The target was endonuclease V from Mycobacteriales, possibly a single domain of it.

Target sequence: MDSAYDESGAVVAAVVVLDLDTMATVDTAVARGTTRFPYVPGLLAFRELPTTLAALERLETTPDLLVCDGQGIAHPRRFGLACHLGVLTGLPSIGVAKTVWGRCDEPDAARGSVSDITVDGEVVGRALRTQPGIKPVYVSVGHRISLDTACAQVLALAPKYRQPETTRRADHLCRTLLRDSVSRG

Starting minibinder sequence: DEEVIKELQKMLLKVETTDDPEEFQRQFRKLRRLVKKYKYEDEDIYYMALMVLAYAMHLAENKGIKLRF

Predicted starting complex, target first:
Amino acid sequence: MDSAYDESGAVVAAVVVLDLDTMATVDTAVARGTTRFPYVPGLLAFRELPTTLAALERLETTPDLLVCDGQGIAHPRRFGLACHLGVLTGLPSIGVAKTVWGRCDEPDAARGSVSDITVDGEVVGRALRTQPGIKPVYVSVGHRISLDTACAQVLALAPKYRQPETTRRADHLCRTLLRDSVSRG
Amino acid sequence: DEEVIKELQKMLLKVETTDDPEEFQRQFRKLRRLVKKYKYEDEDIYYMALMVLAYAMHLAENKGIKLRF
Repeated sequence: MDSAYDESGAVVAAVVVLDLDTMATVDTAVARGTTRFPYVPGLLAFRELPTTLAALERLETTPDLLVCDGQGIAHPRRFGLACHLGVLTGLPSIGVAKTVWGRCDEPDAARGSVSDITVDGEVVGRALRTQPGIKPVYVSVGHRISLDTACAQVLALAPKYRQPETTRRADHLCRTLLRDSVSRG
Repeated sequence: DEEVIKELQKMLLKVETTDDPEEFQRQFRKLRRLVKKYKYEDEDIYYMALMVLAYAMHLAENKGIKLRF
């Protein structure tokens, strides 16, 4: 899942459903909206979540697992985007962030290497090396999944690139949709 | 419209900062009423209220507040 904004406050959200065994896209959904919730530091998810939920409701299939471009419990409030989506849908969810919230050592360079992310002595996630020698992604639980399982699923979804394929395909769809909207107006 | 969104933001702040279980419970009840009120009236407000509700339920667990539904 992913979302994007333009400068006018327009939001697009995209959901891409993959079959993990084949890596084939089996469903997609998109939604458009505007961000109506005021910006509050640490609550950025509130600005994009209504549009994301609308996209999820348009899916013809029911996914088994949400892989979210954003934080799970590795978040200043311990309740990031992936946590919201998991609670609201009742589905297991994983947050995959591009930057770390918390303390972690650099994981080893080999694909699959991890290091714990800690805040106040508590493990809240893992830095995961999805590609050898490439910047890790930062995995945390959203809802109804273990951290070990979350890391295994994210690694399986990233056979070739840093980011999971769900995120990569959703981002492409969002960018294409936002560009088309602007060029028509 | 925008008044309701500002009210949601105020409710969010109250549940985040209060340690009084009865104040928390009052805000929780208000949130549930807003969810019901806007379910078929304004989809954006409905989802915003649901998000605040979900976060409030998380906060209650962390604060040890037993919610009454």

All structures and outcomes reported here were computed rather than measured, and remain unverified predictions.

## Variant 1

The first variant put methionine in place of both Gln9 and Val52, in the binder's first and third helices. The starting design had no reliable docked position, so neither had assignable contacts. The pair was predicted to be neutral. Docking remained uncertain, and the starting design stayed the current lead.

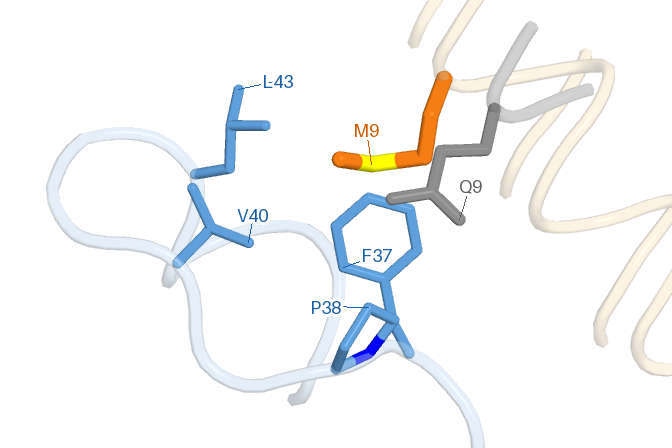
Methionine in place of binder Gln9 near target Phe37, Pro38, Val40 and Leu43, with the old side chain gray, the new one orange and target residues blue. In every panel, a dashed line is a polar contact in that particular model; the discussion ignores those that don't recur across predictions.

## Variant 2

Alanine was tested in place of binder Met51, a third-helix residue with no defined partner. The modelled interaction was essentially unchanged. The binder still lacked a settled position, and the mutation was dropped.

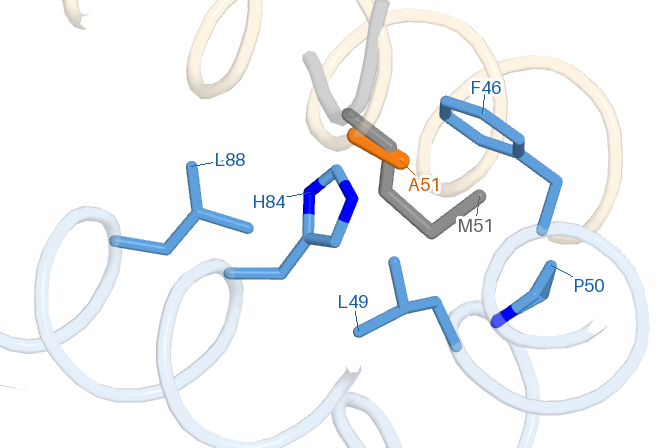
Alanine in place of binder Met51, near target Phe46, Leu49, Pro50, His84 and Leu88.

## Variant 3

This variant had phenylalanine in place of binder Leu12 and asparagine in place of Asp44, neither of which had known contacts. The computed effect was negligible. No dependable interface emerged, and neither mutation was kept.

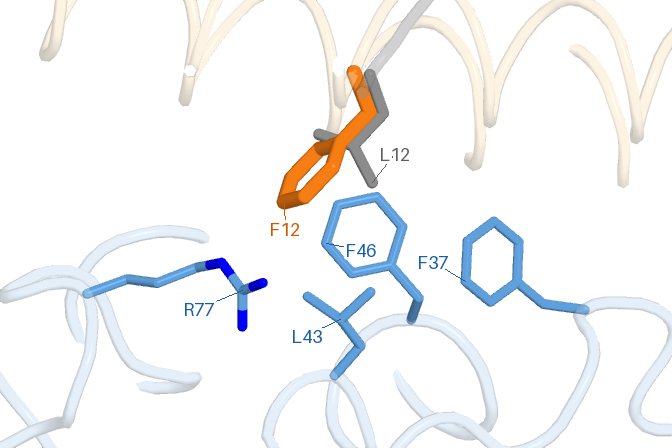
Phenylalanine in place of binder Leu12, near target Phe37, Leu43, Phe46 and Arg77.

## Variant 4

Leucine was introduced in place of binder Gln9, still without an assigned partner. The mutation was predicted to boost binding and gave a new current lead. The binder now docked credibly, with Leu9 against Phe37 and Val40 in a target loop. A nonpolar side chain probably suited this patch better than an amide, although methionine had not helped in variant 1, so shape may also have mattered.

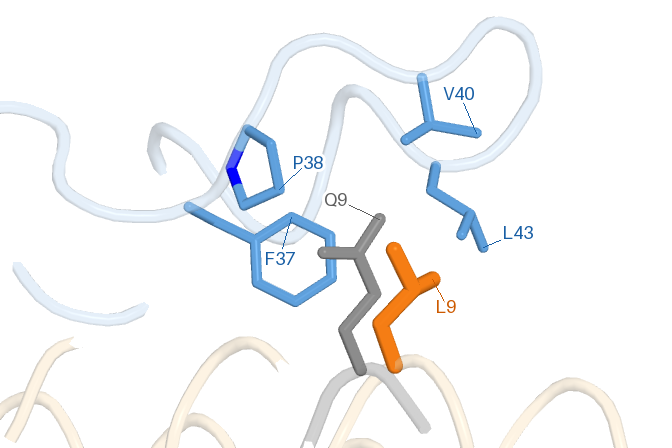
Leucine in place of binder Gln9, near target Phe37, Pro38, Val40 and Leu43.

## Variant 5

Asparagine went in place of binder Asp42, a loop residue salt-bridged to target Arg36, and isoleucine in place of binder His58, which lay against target Phe79. The pair was predicted to be strongly deleterious and was discarded. Docking became unreliable again. Loss of the charge, loss of the ring, or both could have been responsible.

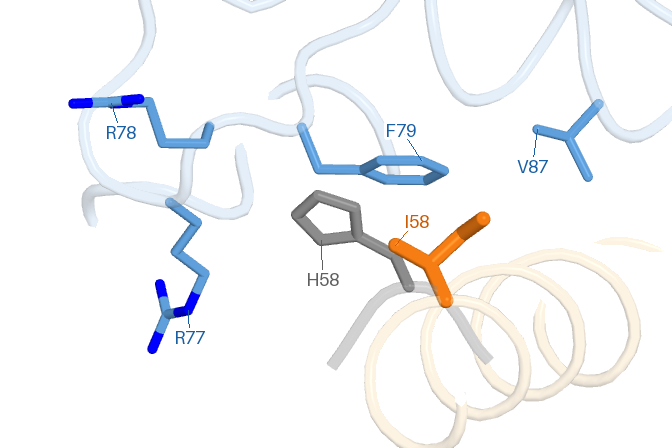
Isoleucine in place of binder His58, near target Arg77, Arg78, Phe79 and Val87.

## Variant 6

Phenylalanine was tested in place of binder Leu50, which rested on Leu88 in a target helix. The modelled interaction got weaker, and the current lead stood. The variant had no well-defined placement, perhaps because a larger, rigid ring fitted poorly against Leu88.

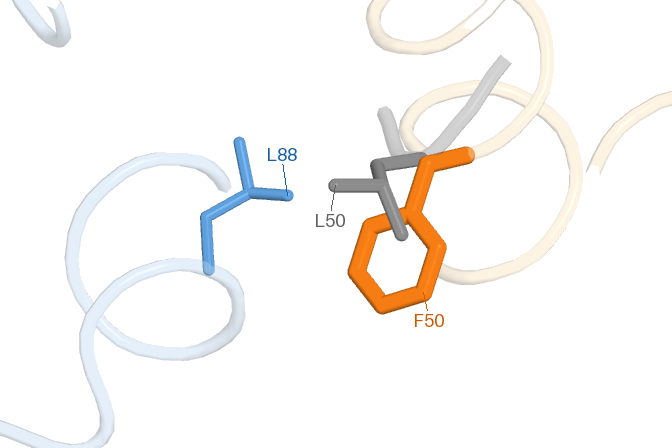
Phenylalanine in place of binder Leu50, beside target Leu88.

## Variant 7

The binder received phenylalanine in place of Tyr55 and leucine in place of His58. Both original residues touched target Phe79, and Tyr55 also met target Arg77. The combination was computed to be highly unfavorable and was rejected. No reliable docking remained. As in variant 5, an aliphatic residue at 58 accompanied the decline, but removing the tyrosine hydroxyl could equally have contributed.

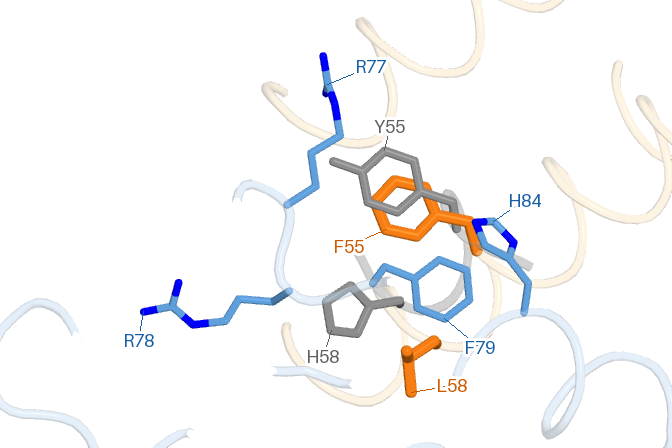
Phenylalanine in place of binder Tyr55 and leucine in place of His58, near target Arg77, Arg78, Phe79 and His84.

## Variant 8

Tyrosine was put in place of Ile5, which packed from the binder's first helix against target Arg36 and Phe37. This was predicted to diminish binding sharply and was not kept. The binder lost its defined position, possibly because the ring was too bulky for the space beside this loop.

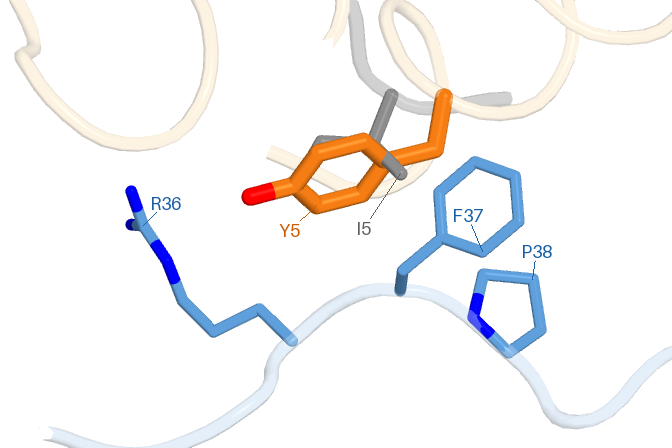
Tyrosine in place of binder Ile5, near target Arg36, Phe37 and Pro38.

## Variant 9

This variant carried phenylalanine in place of binder Tyr47 and asparagine in place of Met51. Tyr47 had touched target Pro50 and Leu53, and Met51 target Ala45, Phe46, Leu49 and His84. The modelled interaction got much weaker, so both were dropped. Docking was again uncertain. An amide in the largely nonpolar site around position 51 was a plausible cause, though it was not tested alone.

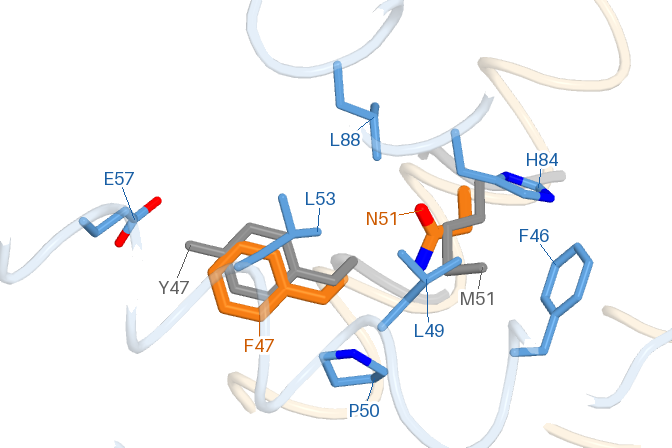
Asparagine in place of binder Met51 and phenylalanine in place of Tyr47, near target Phe46, Leu49, Pro50, Leu53, Glu57, His84 and Leu88.

## Variant 10

Serine went in place of Arg29, a second-helix binder residue with no consistent target contact, and arginine in place of binder Tyr47, which lay on target Pro50 and Leu53. The pair was predicted to be beneficial and became the current lead.

Arg47 kept the tyrosine's partners, added target Ala54 and formed a salt bridge with target Glu57. Binder Met51 also reached target Pro50, while Ser29 made no lasting contact. Arginine probably suited the site because its hydrocarbon stem could lie along the helix while its charged tip met the acid. A contribution from Ser29 could not be excluded.

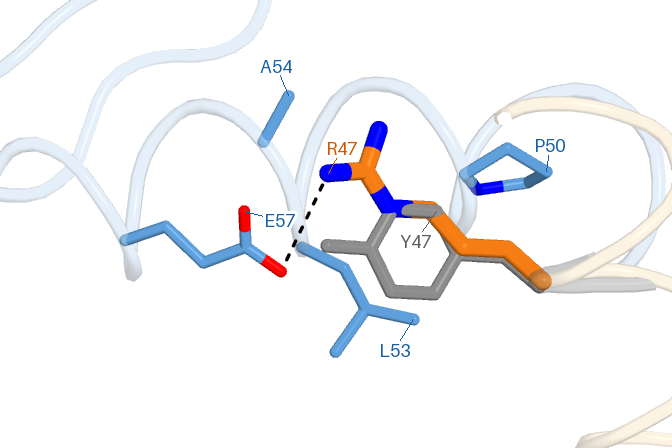
Arginine in place of binder Tyr47, near target Pro50, Leu53, Ala54 and Glu57.

## Variant 11

The binder's third helix received tyrosine in place of Asp44, threonine in place of Met48 and alanine in place of Met51. Asp44 had formed a salt bridge with target Arg36. Met48 had touched target Arg36, Phe37 and Pro50, and Met51 target Ala45, Phe46, Leu49, Pro50 and His84. The set was computed to be favorable and was carried forward.

Tyr44 packed against target Thr35, Arg36 and Pro50 and hydrogen-bonded to the backbone of Arg36 and Phe37. Thr48 retained target Phe37. Ala51 touched target Phe46 and Leu49, and its backbone hydrogen-bonded to target His84. Elsewhere, binder Leu50 regained target Leu88, while binder Ile5 lost target Arg36 and binder Leu9 lost target Phe37.

The smaller side chains may have let the helix settle closer while tyrosine anchored the loop, but no mutation could be credited individually. The neutral result for Ala51 in variant 2 said little here, since that binder had no defined interface.

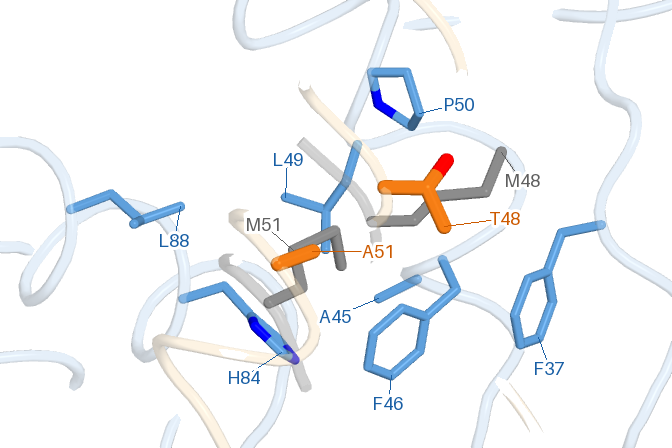
Alanine in place of binder Met51 and threonine in place of Met48, near target Phe37, Ala45, Phe46, Leu49, Pro50, His84 and Leu88.

## Variant 12

Histidine was tested in place of binder Asp1, which grazed target Arg36, with phenylalanine in place of binder His58, which contacted target Phe79. The result was predicted to be neutral, and the current lead was retained. His1 remained peripheral, and Phe58 touched target Arg78 as well as Phe79. An aromatic ring thus seemed tolerated at 58.

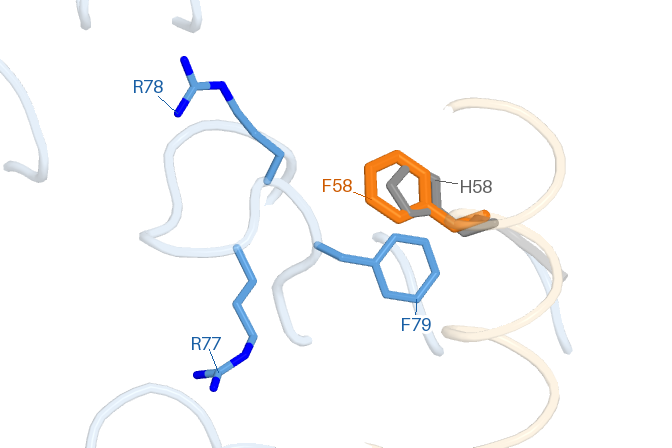
Phenylalanine in place of binder His58, near target Arg77, Arg78 and Phe79.

## Variant 13

Phenylalanine went in place of both Leu12 and Arg47 of the binder. Leu12 had packed against target Leu43 and Phe46, and Arg47 had spanned target Pro50, Leu53 and Ala54 to pair with Glu57. The variant was predicted to diminish binding greatly and was discarded.

Phe12 additionally touched target Arg77. Phe47 kept the packing but lost the salt bridge, and binder Glu43 came close to the like-charged target Glu57 while pairing with target Arg58. Either poorer charge matching or bulk at 12 might have explained the decline.

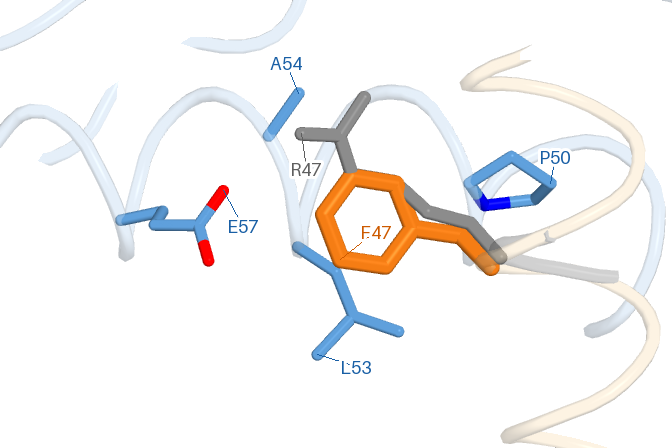
Phenylalanine in place of binder Arg47, near target Pro50, Leu53, Ala54 and Glu57.

## Variant 14

Tyrosine was tried again in place of binder Ile5, which now touched only target Phe37. It was computed to be unfavorable and was not adopted.

Tyr5 contacted target Arg36 and Phe37, and binder Leu9 gained target Phe37 and Pro38. However, binder Asp42 lost its salt bridge to target Arg36. Binder Tyr44 lost target Thr35 and exchanged its hydrogen bond to the Arg36 backbone for one to that of target Arg32. The ring appeared to disturb its neighbors' hold on the loop, consistent with the crowding suspected in variant 8.

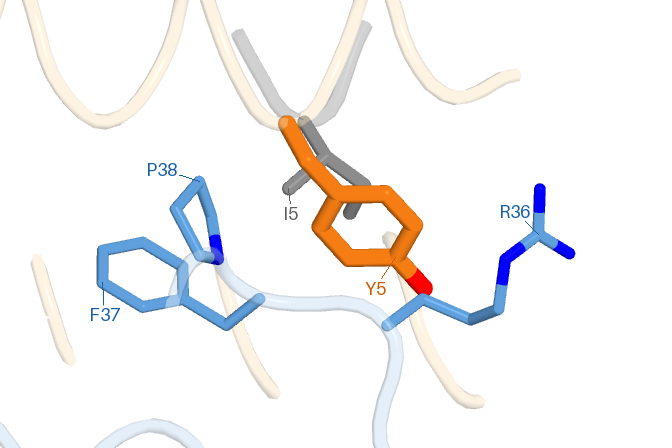
Tyrosine in place of binder Ile5, beside target Arg36, Phe37 and Pro38.

## Variant 15

Phenylalanine was tested alone in place of binder Leu12, the partner of target Leu43 and Phe46. The mutation was predicted to be severely deleterious and was rejected. Phe12 kept both partners and added target Arg77, so the contacts did not explain the loss. The ring may have fitted poorly, a cost that the undocked variant 3 could not reveal. This mutation alone could have accounted for variant 13.

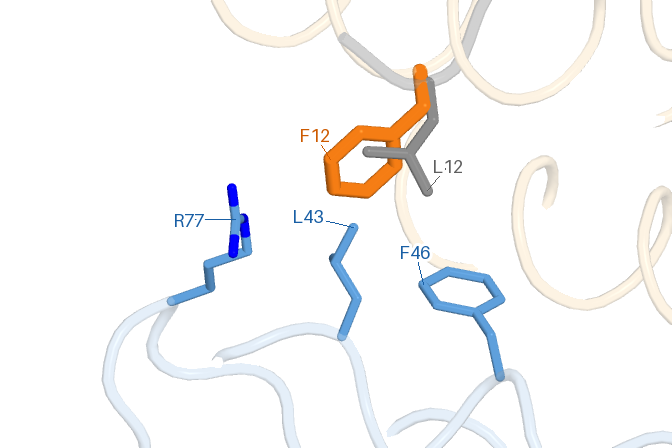
Phenylalanine in place of binder Leu12, near target Leu43, Phe46 and Arg77.

## Variant 16

Arginine was put in place of binder Glu2, which only brushed target Arg36, and leucine in place of binder Arg47, which lay along the target helix and paired with Glu57. The modelled interaction got far weaker, and the current lead stood.

Arg2 had no stable partner. Leu47 preserved the packing on target Pro50, Leu53 and Ala54, but not the salt bridge, and binder Ala54 lost target Val87. Binder Asp1 paired with target Arg36, and binder Ile5 and Leu9 regained target Arg36 and Phe37, respectively. Losing the Glu57 pairing was a likely cause, although a positive charge near Arg36 may also have been costly.

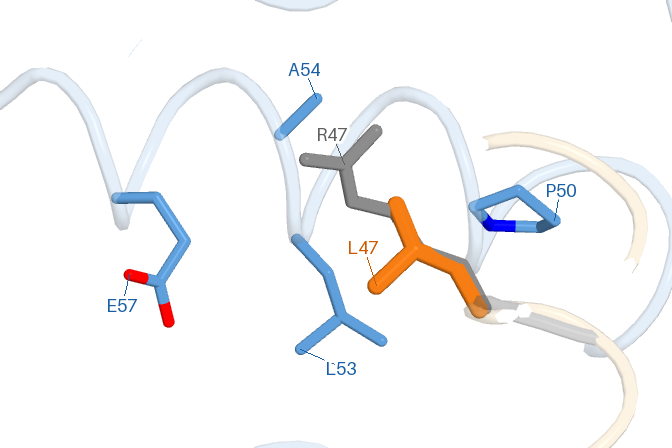
Leucine in place of binder Arg47, near target Pro50, Leu53, Ala54 and Glu57.

## Variant 17

This variant had serine in place of binder Ile45, which made only marginal contact with target Arg36, and phenylalanine in place of binder His58, which lay on target Phe79. The pair was predicted to boost binding and became the current lead.

Ser45 stayed marginal, Phe58 packed against target Arg78 and Phe79, and binder Ile5 and Leu9 recovered target Arg36 and Phe37, respectively. Because Phe58 had given no gain alongside His1 in variant 12, Ser45 may have helped indirectly, perhaps by letting the first helix settle against the loop. Neither mutation was tested alone.

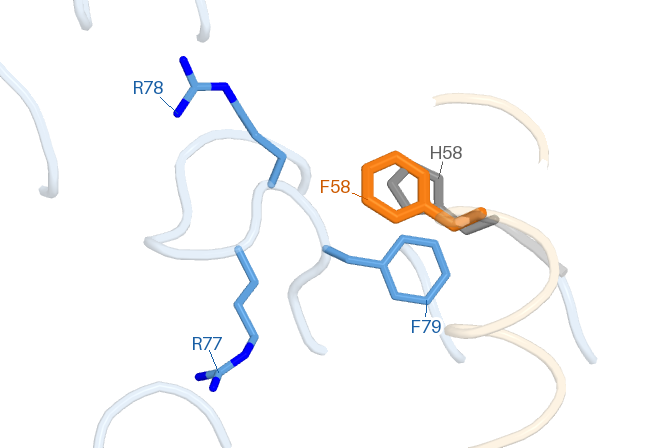
Phenylalanine in place of binder His58, beside target Arg77, Arg78 and Phe79.

## Final design and target preferences

Variant 17 was the best overall, with a confidently modelled interface and far better predicted binding than the starting design. It carried the mutations to Leu9, Ser29, Tyr44, Ser45, Arg47, Thr48, Ala51 and Phe58.

Final sequence: DEEVIKELLKMLLKVETTDDPEEFQRQFSKLRRLVKKYKYEDEYSYRTALAVLAYAMFLAENKGIKLRF

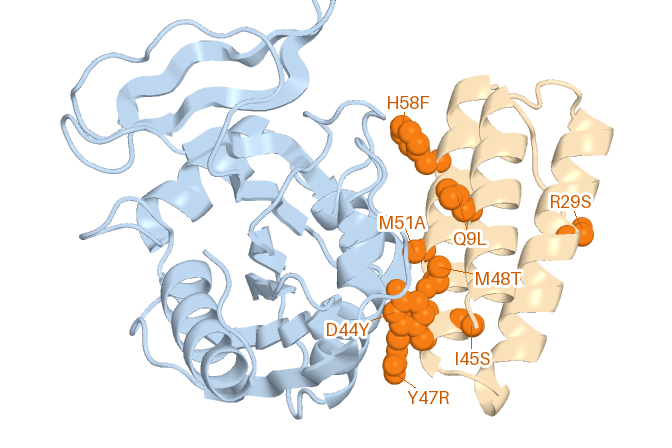
The whole final complex, with the target pale blue, the binder pale orange and side chains that differ from the start as orange spheres.

The predictions favored aliphatic residues on the binder's first helix, with Ile5 and Leu9 against target Phe37 and Leu12 against target Leu43 and Phe46. The target loop from Thr35 to Phe37 also took polar partners: binder Asp42 for a salt bridge to Arg36, and Tyr44 for packing and hydrogen bonds.

On the binder's third helix, they favored a long, positive side chain at 47 to reach target Glu57. Compact residues filled the center, with Thr48 on target Phe37, Ala51 and Val52 on target Phe46, and Leu50 and Ala54 on target Leu88. Aromatic rings at binder 55 and 58 covered target Phe79, and binder Glu16 paired with target Arg77.

The clearest changes to avoid were tyrosine at binder position 5 and phenylalanine at 12 or 50, each predicted to be deleterious on its own. Combined mutations also argued, less firmly, against removing the charge at 42 or 47, asparagine at 51, phenylalanine at 55 and aliphatic residues at 58.